The starting design is an 86-residue minibinder that sets three strands against the strands and a helix of an acylphosphatase from Lactobacillaceae.

Target sequence: MKPTLELIAFGTVQGVGFRWATKQIADQLGLNGSVTNLADGSVKILAQGDHHKLDQLVQQIKTAPTSAAEVTDVSLRFIKHDEFKGFSVN

Starting design: MEIYKSIYEFPSGRVRGYVPVLFPDGDFASPSFQFDEKEYREKKEEIEREAEEYIERIERLDPDDPEDRERIEEILEEMKEYLERQ

Predicted complex (target, then binder):
């Protein structure tokens, strides 16, 4: 089990390239994890890696990683999760 | 022992944050909190000062000492309750 940031993004975040942009950011930062659309229209991001890189991910997500997206709110918590290999879009 | 603090303000008027504490034995604790921007703006200096004071109290303790480890966990619980009520 590894310390894992759970970030749930709310707003205009589905159907706007959000998950793919998130993967590009995570890959550039060297973070492992996944990004998943949720049934309520939000997006869940699970990320593992260096804390400073995790902070950079949150900053980029909150400012919306695509021009079509708008992030109105983010829910954060730190959970235990099995280790991810790479960063996947689900 | 590694302790981090991140607090984020969103255009929606919400403020979110977390304080992960990574223990030397590989365990962790991570109080997290939220409140609206108006409350944060009115109490920003108090909230940030209080969070730093909790962190400083934890940093003085030895996570390998059983009594100090118990005290760290008590301080983290106290911090979470305080910050979530803001």
């Amino acid at each position: 089990m590894k310390p894992t940031l759970e970030l749930i993004a709310f707003g205009t975040v589905q159907g706007v390239g959000f998950r793919w942009a998130t993967k590009q950011i995570a890959d550039q930062l060297g973070l492992n994890g996944s990004v998943t659309n949720l049934a309520d229209g939000s997006v869940k991001i699970l990320a593992q890696g260096d804390h400073h890189k995790l902070d950079q991910l949150v900053q980029q997500i909150k400012t919306a990683p695509t021009s079509a997206a708008e992030v109105t709110d983010v829910s954060l918590r730190f959970i235990k999760h099995d280790e991810f290999k790479g960063f996947s879009v689900n | 022992m590694e302790i981090y603090k991140s607090i984020y303000e969103f255009p929606s008027g919400r403020v979110r944050g977390y304080v992960p504490v990574l223990f030397p034995d590989g365990d962790f604790a991570s109080p997290s909190f939220q409140f609206d921007e108006k409350e944060y703006r009115e109490k920003k200096e108090e909230i940030e000062r209080e969070a730093e004071e909790y962190i400083e109290r934890i940093e003085r303790l030895d996570p390998d000492d059983p009594e100090d480890r118990e005290r760290i966990e008590e301080i983290l619980e106290e911090m979470k309750e305080y910050l979530e009520r803001q």

The binder's first strand meets the target helix from His51 to Lys62, its second reaches from target Asp73 to Phe78, and its third lies by target Pro3 and Lys80. All structures and outcomes here are computed predictions, not measurements. Each step makes swaps in the template, the best binder so far.

Step 1. Does Phe10→Val + Phe28→His weaken binding? Phe10 rests on target Lys62 and Val74, and Phe28 on target Pro3, Phe78, Ile79 and Lys80.

Result: Yes, it is predicted to. No reliable bound structure emerges, so lost hydrophobic packing is only a guess at the cause.

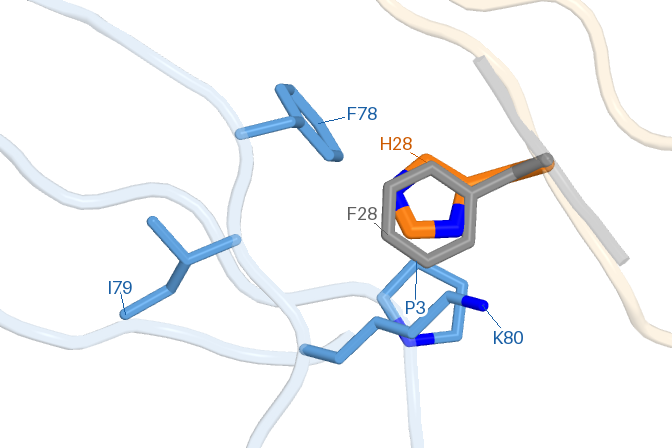
Phe28→His by target Pro3, Phe78 and Lys80, with the old side chain gray, the new one orange and target residues blue. Each close-up shows one of several predicted models, with close polar atoms joined by dashes; the text goes by what most predictions agree on, which may be fewer bonds.

Step 2. Does Tyr4→Ser + Tyr18→Ser + Pro20→Ile + Asp27→Gln leave binding unchanged? Both tyrosines touch target His51, with Tyr18 also reaching target Leu5 and Leu76. Pro20 meets target Phe78, and Asp27 forms a salt bridge with target Lys80.

Result: No, predicted binding goes down. The binder's placement becomes uncertain, and no single swap can be blamed.

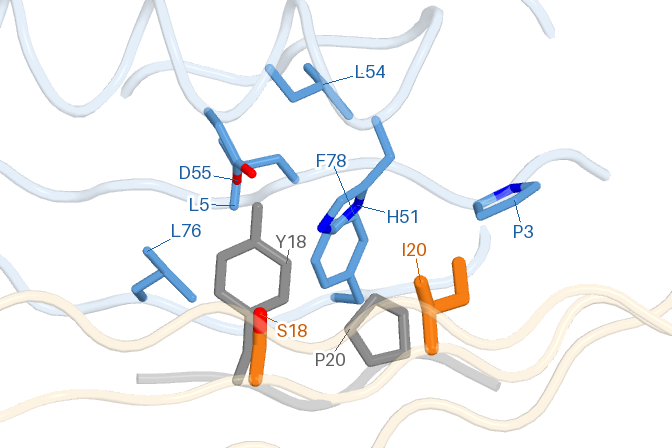
Tyr18→Ser + Pro20→Ile by target His51, Leu76 and Phe78.

Step 3. Is Leu22→Ala at least as good as the template? Leu22, on the second strand, leans on target Pro3.

Result: No, it falls short in the prediction. The complex cannot be modelled with confidence, though alanine may be too short to cover that proline.

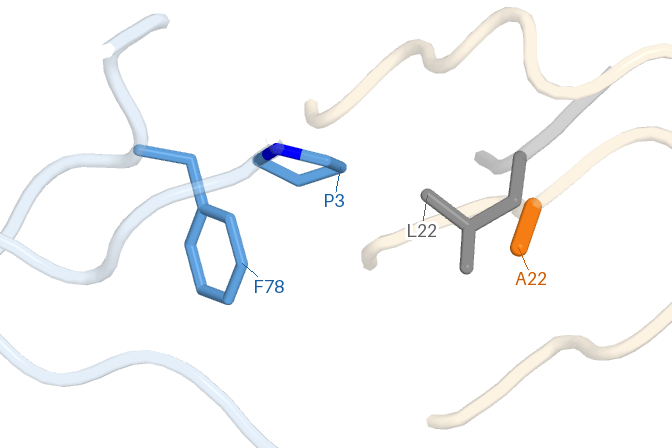
Leu22→Ala by target Pro3 and Phe78.

Step 4. Does Pro20→Ile alone weaken binding? Pro20 sits in the second strand, against target Phe78.

Result: No, it greatly strengthens predicted binding and gives a new template. Ile20 still meets Phe78, while binder Tyr18 gains a hydrogen bond to target His51 and leaves target Leu76. Proline lacks a backbone NH, so beta-branched isoleucine probably makes a better strand while keeping the contact hydrophobic.

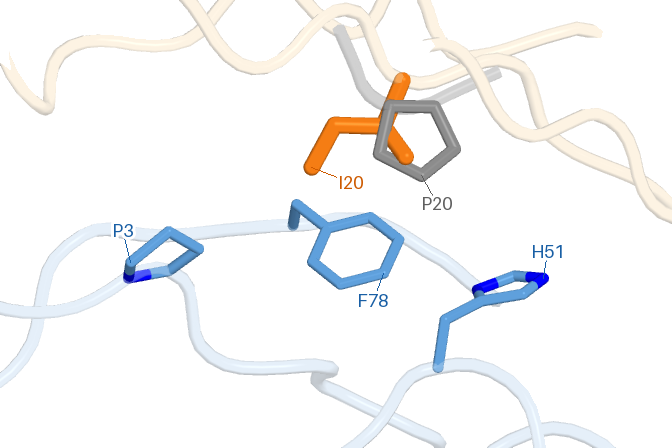
Pro20→Ile by target Pro3, His51 and Phe78.

Step 5. Does Ser12→Tyr + Arg14→Trp + Asp27→Phe + Phe28→Ser leave binding unchanged? Ser12 hydrogen-bonds to the target backbone at Thr72. Arg14 and Asp27 pair with target Asp73 and Lys80 respectively, and Phe28 covers the patch around target Phe78.

Result: No, predicted binding drops sharply. Tyr12 hydrogen-bonds to target Glu70, but both salt bridges vanish and Ser28 finds no lasting contact. Phe27's packing on target Pro3, Phe78 and Lys80 apparently cannot compensate.

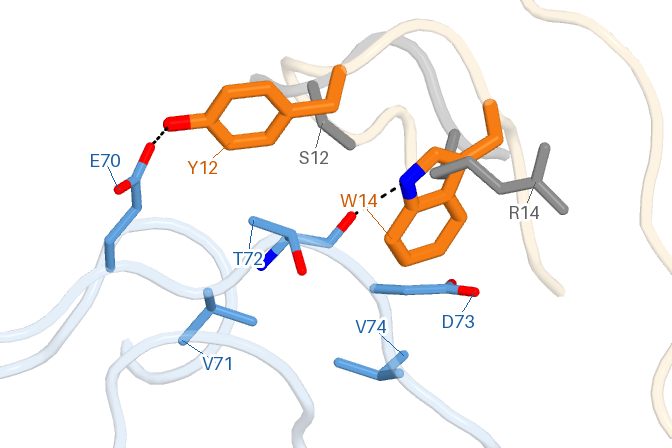
Ser12→Tyr + Arg14→Trp by target Glu70, Thr72 and Asp73.

Step 6. Does Ile20→Phe + Phe28→Glu at least match the template? Both old residues press on target Phe78.

Result: No, modelled binding is weaker. Phe20 extends to target Pro3 and His51, and Glu28 forms a salt bridge with target Lys80 but misses target Phe78 and Ile79. A charge pair may be a poor trade for that hydrophobic cover, or Phe20 may be too bulky.

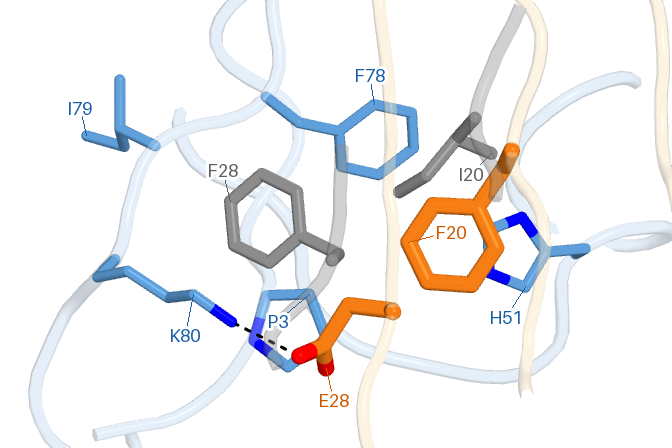
Ile20→Phe + Phe28→Glu by target Pro3, His51, Phe78 and Lys80.

Step 7. Does Tyr4→Phe + Tyr8→Phe + Arg14→Ile + Phe28→His weaken binding? Tyr4 touches target His51, Tyr8 hydrogen-bonds to target Asp55, Arg14 pairs with target Asp73, and Phe28 spans target Pro3 and Phe78 through Lys80.

Result: Yes, predicted binding is far weaker. The new phenylalanines keep their packing, but position 8 loses its hydrogen bond, Ile14 only grazes Asp73, and His28 misses Phe78 and Ile79. Binder Ser6 and Tyr18 now bond to Asp55, seemingly too little to offset these losses.

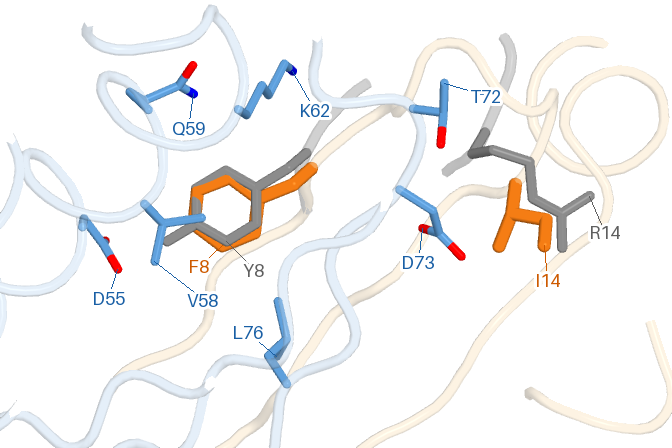
Tyr8→Phe + Arg14→Ile by target Asp55, Val58, Gln59 and Asp73.

Step 8. Does Lys5→Leu + Asp65→Ser leave binding unchanged? Neither Lys5, in the first strand, nor Asp65, in a loop, consistently touches the target.

Result: No, predicted binding goes up, and both swaps join the template. They make no lasting contact either, although binder Tyr18 returns to target Leu76. The benefit may come through the binder's own fold.

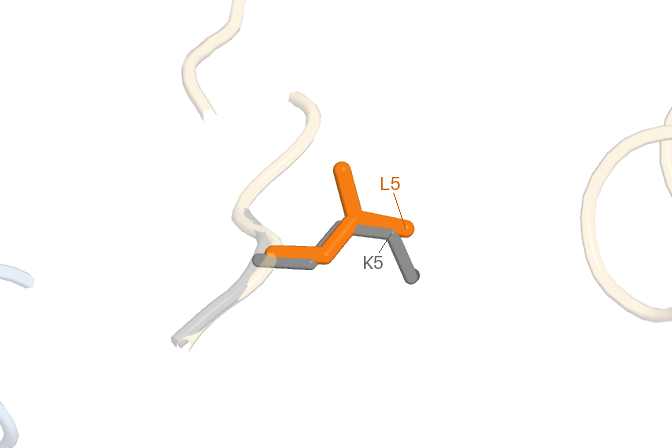
Lys5→Leu, with no target residue close enough to draw.

Step 9. Is Pro31→Ile at least as good as the template? Pro31 lies in the third strand without a regular target partner.

Result: Yes, it is predicted to surpass the template, and replaces it. Ile31 has no partner either, but binder Phe10 gains contact with target Asp73 and binder Pro11 with target Thr72. Binder Ser12 now bonds backbone to backbone with Thr72, while Arg14 gives up its salt bridge. Removing a strand proline may let the sheet settle better.

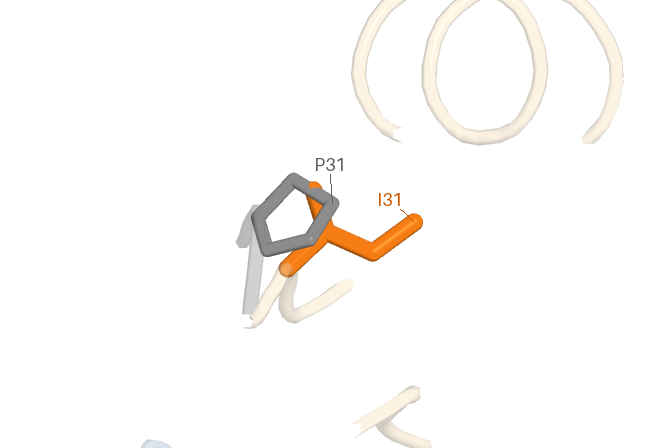
Pro31→Ile, with no target residue in drawing range.

Step 10. Does Arg16→Tyr weaken binding? Arg16 reaches from the second strand to form a salt bridge with target Asp73.

Result: Yes, computed binding falls. Tyr16 hydrogen-bonds to Asp73 and touches target Val74, but the contacts gained in step 9 disappear. A neutral hydroxyl probably suits this acidic spot less well than a positive charge.

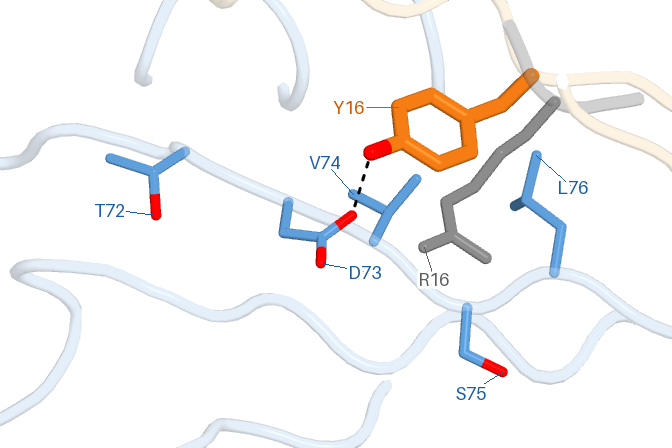
Arg16→Tyr by target Thr72, Asp73 and Val74.

Step 11. Does Ile20→Pro leave binding unchanged? Ile20 lies against target Phe78.

Result: No, predicted binding falls steeply. Proline still touches Phe78, but binder Ser6 and Tyr18 lose their hydrogen bonds to target His51. As in step 4, position 20 seems to govern how nearby side chains meet the target.

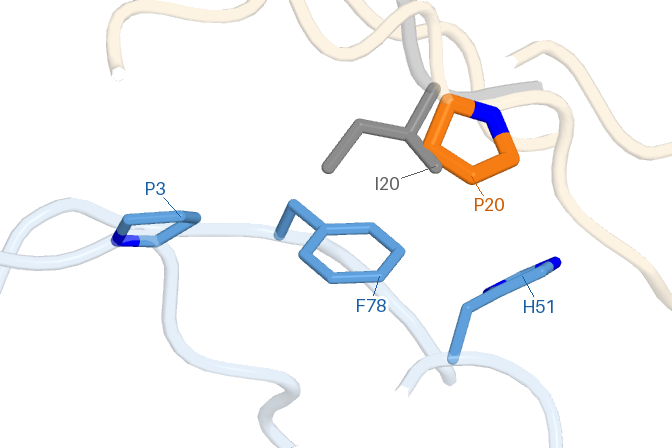
Ile20→Pro by target Pro3, His51 and Phe78.

Step 12. Does Ser12→Ala + Arg14→Phe + Leu22→Gln + Phe28→Trp clear the template's bar? Ser12 bonds to target Thr72 and Asp73, and Arg14 just brushes the latter. Leu22 and Phe28 share target Pro3, with Phe28 also covering target Phe78 through Lys80.

Result: No, it is predicted to fall far short. Ala12 and Gln22 hardly reach the target, and Phe14 makes no stable contact. Trp28 gains target Lys2 but loses Phe78, and binder Asp27 loses its salt bridge. Loosening both ends of the interface is the likely cost.

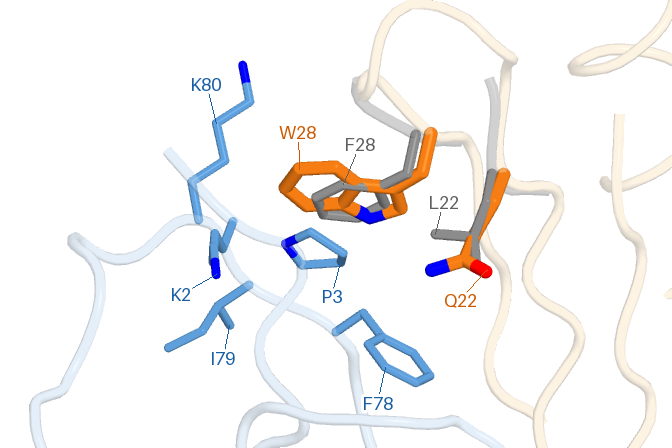
Leu22→Gln + Phe28→Trp by target Lys2, Pro3, Phe78 and Lys80.

Step 13. Does Phe10→Ile weaken binding? Phe10 contacts target Lys62, Asp73 and Val74.

Result: No, predicted binding looks unaffected, and the template stays. Ile10 keeps Lys62 and Val74 while contacts in the adjacent binder loop rearrange. A sizeable hydrophobic side chain seems enough here, even without a ring.

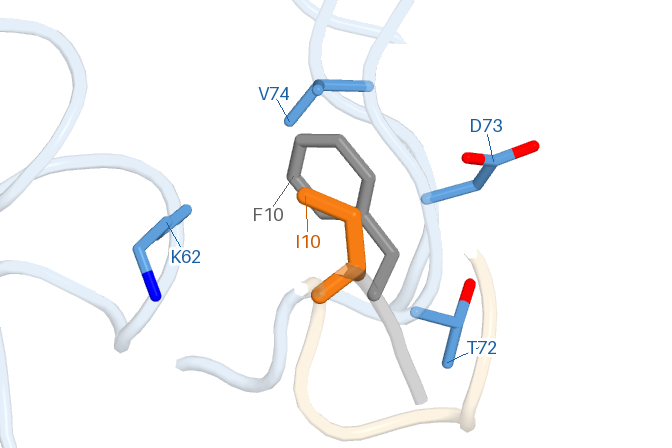
Phe10→Ile by target Lys62, Asp73 and Val74.

Step 14. Does Gln34→Ser + Tyr54→Lys + Met79→Ile + Leu83→Met leave binding unchanged? Gln34 is in the binder's third strand and the rest are in its helices, all without lasting target contact.

Result: No, predicted binding rises, and all four enter the template. None engages the target directly. Binder Ser32 trades contact with target Arg77 for a hydrogen bond to the backbone of target Leu76, while binder Arg16 and Tyr18 shed some packing. That bond may help, but no single swap can be credited.

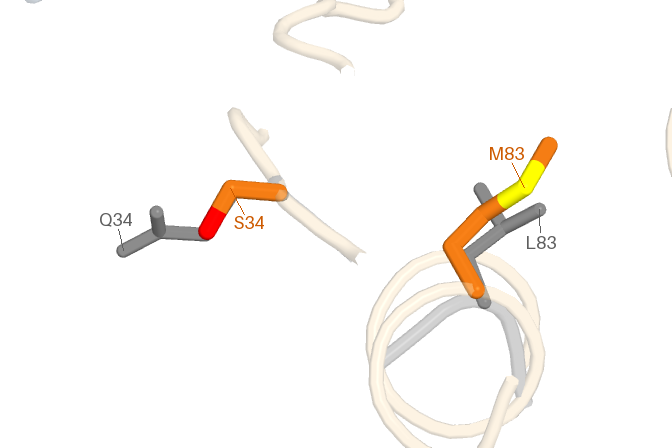
Gln34→Ser + Leu83→Met, with no target residue near enough to show.

Step 15. Is Glu53→Arg at least as good as the template? Glu53, in the binder's first helix, has no regular target partner.

Result: Yes, it roughly matches in the prediction, though it is not carried forward. Arg53 has no partner either, which probably explains why reversing the charge matters so little.

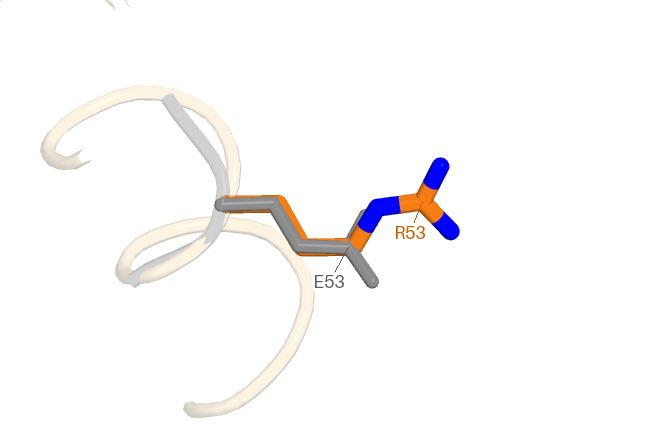
Glu53→Arg, with no target residue in drawing range.

Step 16. Does Asp64→Asn weaken binding? Asp64 sits in a binder loop outside the interface.

Result: No, modelled binding looks about the same, and the template stays. Asn64 is similar in shape and also off the interface, so the charge seems dispensable.

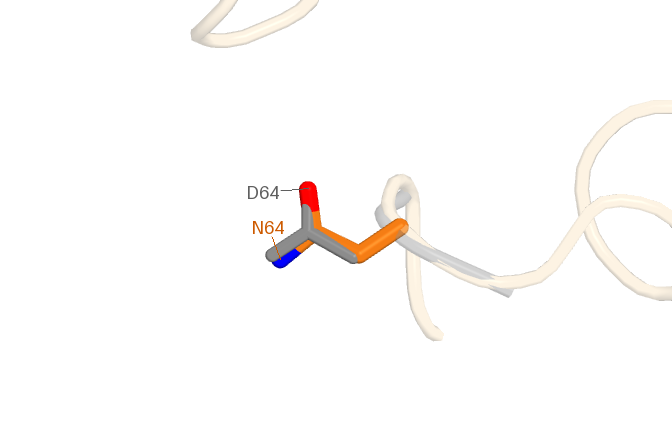
Asp64→Asn, with no target residue close enough to draw.

Step 17. Does Lys44→Arg leave binding unchanged? Lys44, in the binder's first helix, makes no sustained target contact.

Result: Yes, predicted binding is essentially unchanged, and the swap is not kept. Arg44 preserves the charge and finds no partner, so the target presumably meets the same surface.

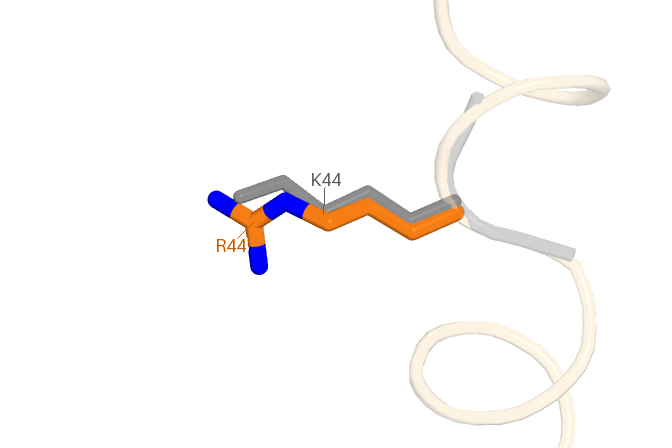
Lys44→Arg, with no target residue near enough to show.

The best design is the template from step 14, carrying Lys5→Leu + Pro20→Ile + Pro31→Ile + Gln34→Ser + Tyr54→Lys + Asp65→Ser + Met79→Ile + Leu83→Met. It is predicted to bind far better than the start, through a confidently modelled interface.

Final design: MEIYLSIYEFPSGRVRGYVIVLFPDGDFASISFSFDEKEYREKKEEIEREAEEKIERIERLDPDSPEDRERIEEILEEIKEYMERQ

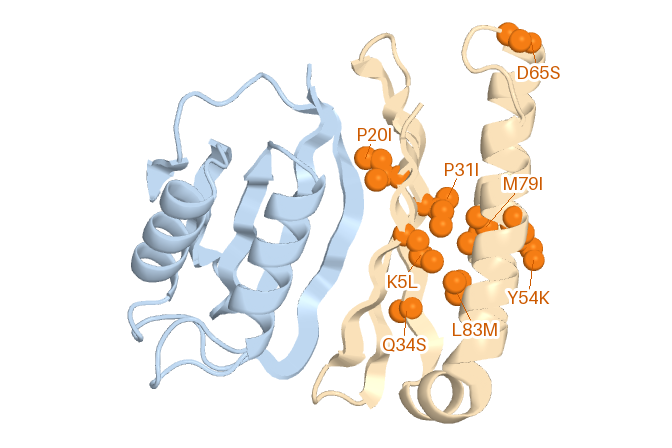
The whole final complex, with the target pale blue, the binder pale orange and side chains that differ from the start as orange spheres.

What does this target want? The predictions favor hydrophobic cover over target Pro3 and Phe78, supplied by binder Ile20, Leu22 and Phe28, with Asp27 alongside to pair with target Lys80. Along the target helix, they favor a design in which binder Ser6 and Tyr18 offer hydroxyls to target His51, and Tyr8 offers one to target Asp55. Binder position 10 takes phenylalanine or isoleucine. At target Thr72 and Asp73, the favored partners are a hydrogen-bonding Ser12 and a positive Arg16.

The predictions argue against proline at binder strand positions 20 and 31, trimming Leu22 to alanine, and trading Arg16 for tyrosine. Replacing Phe28 also looks risky: every variant that does so fares worse, though each carries other swaps too. Of the eight retained swaps, only Pro20→Ile steadily touches the target, so the predictions also favor tuning the scaffold behind the contacts.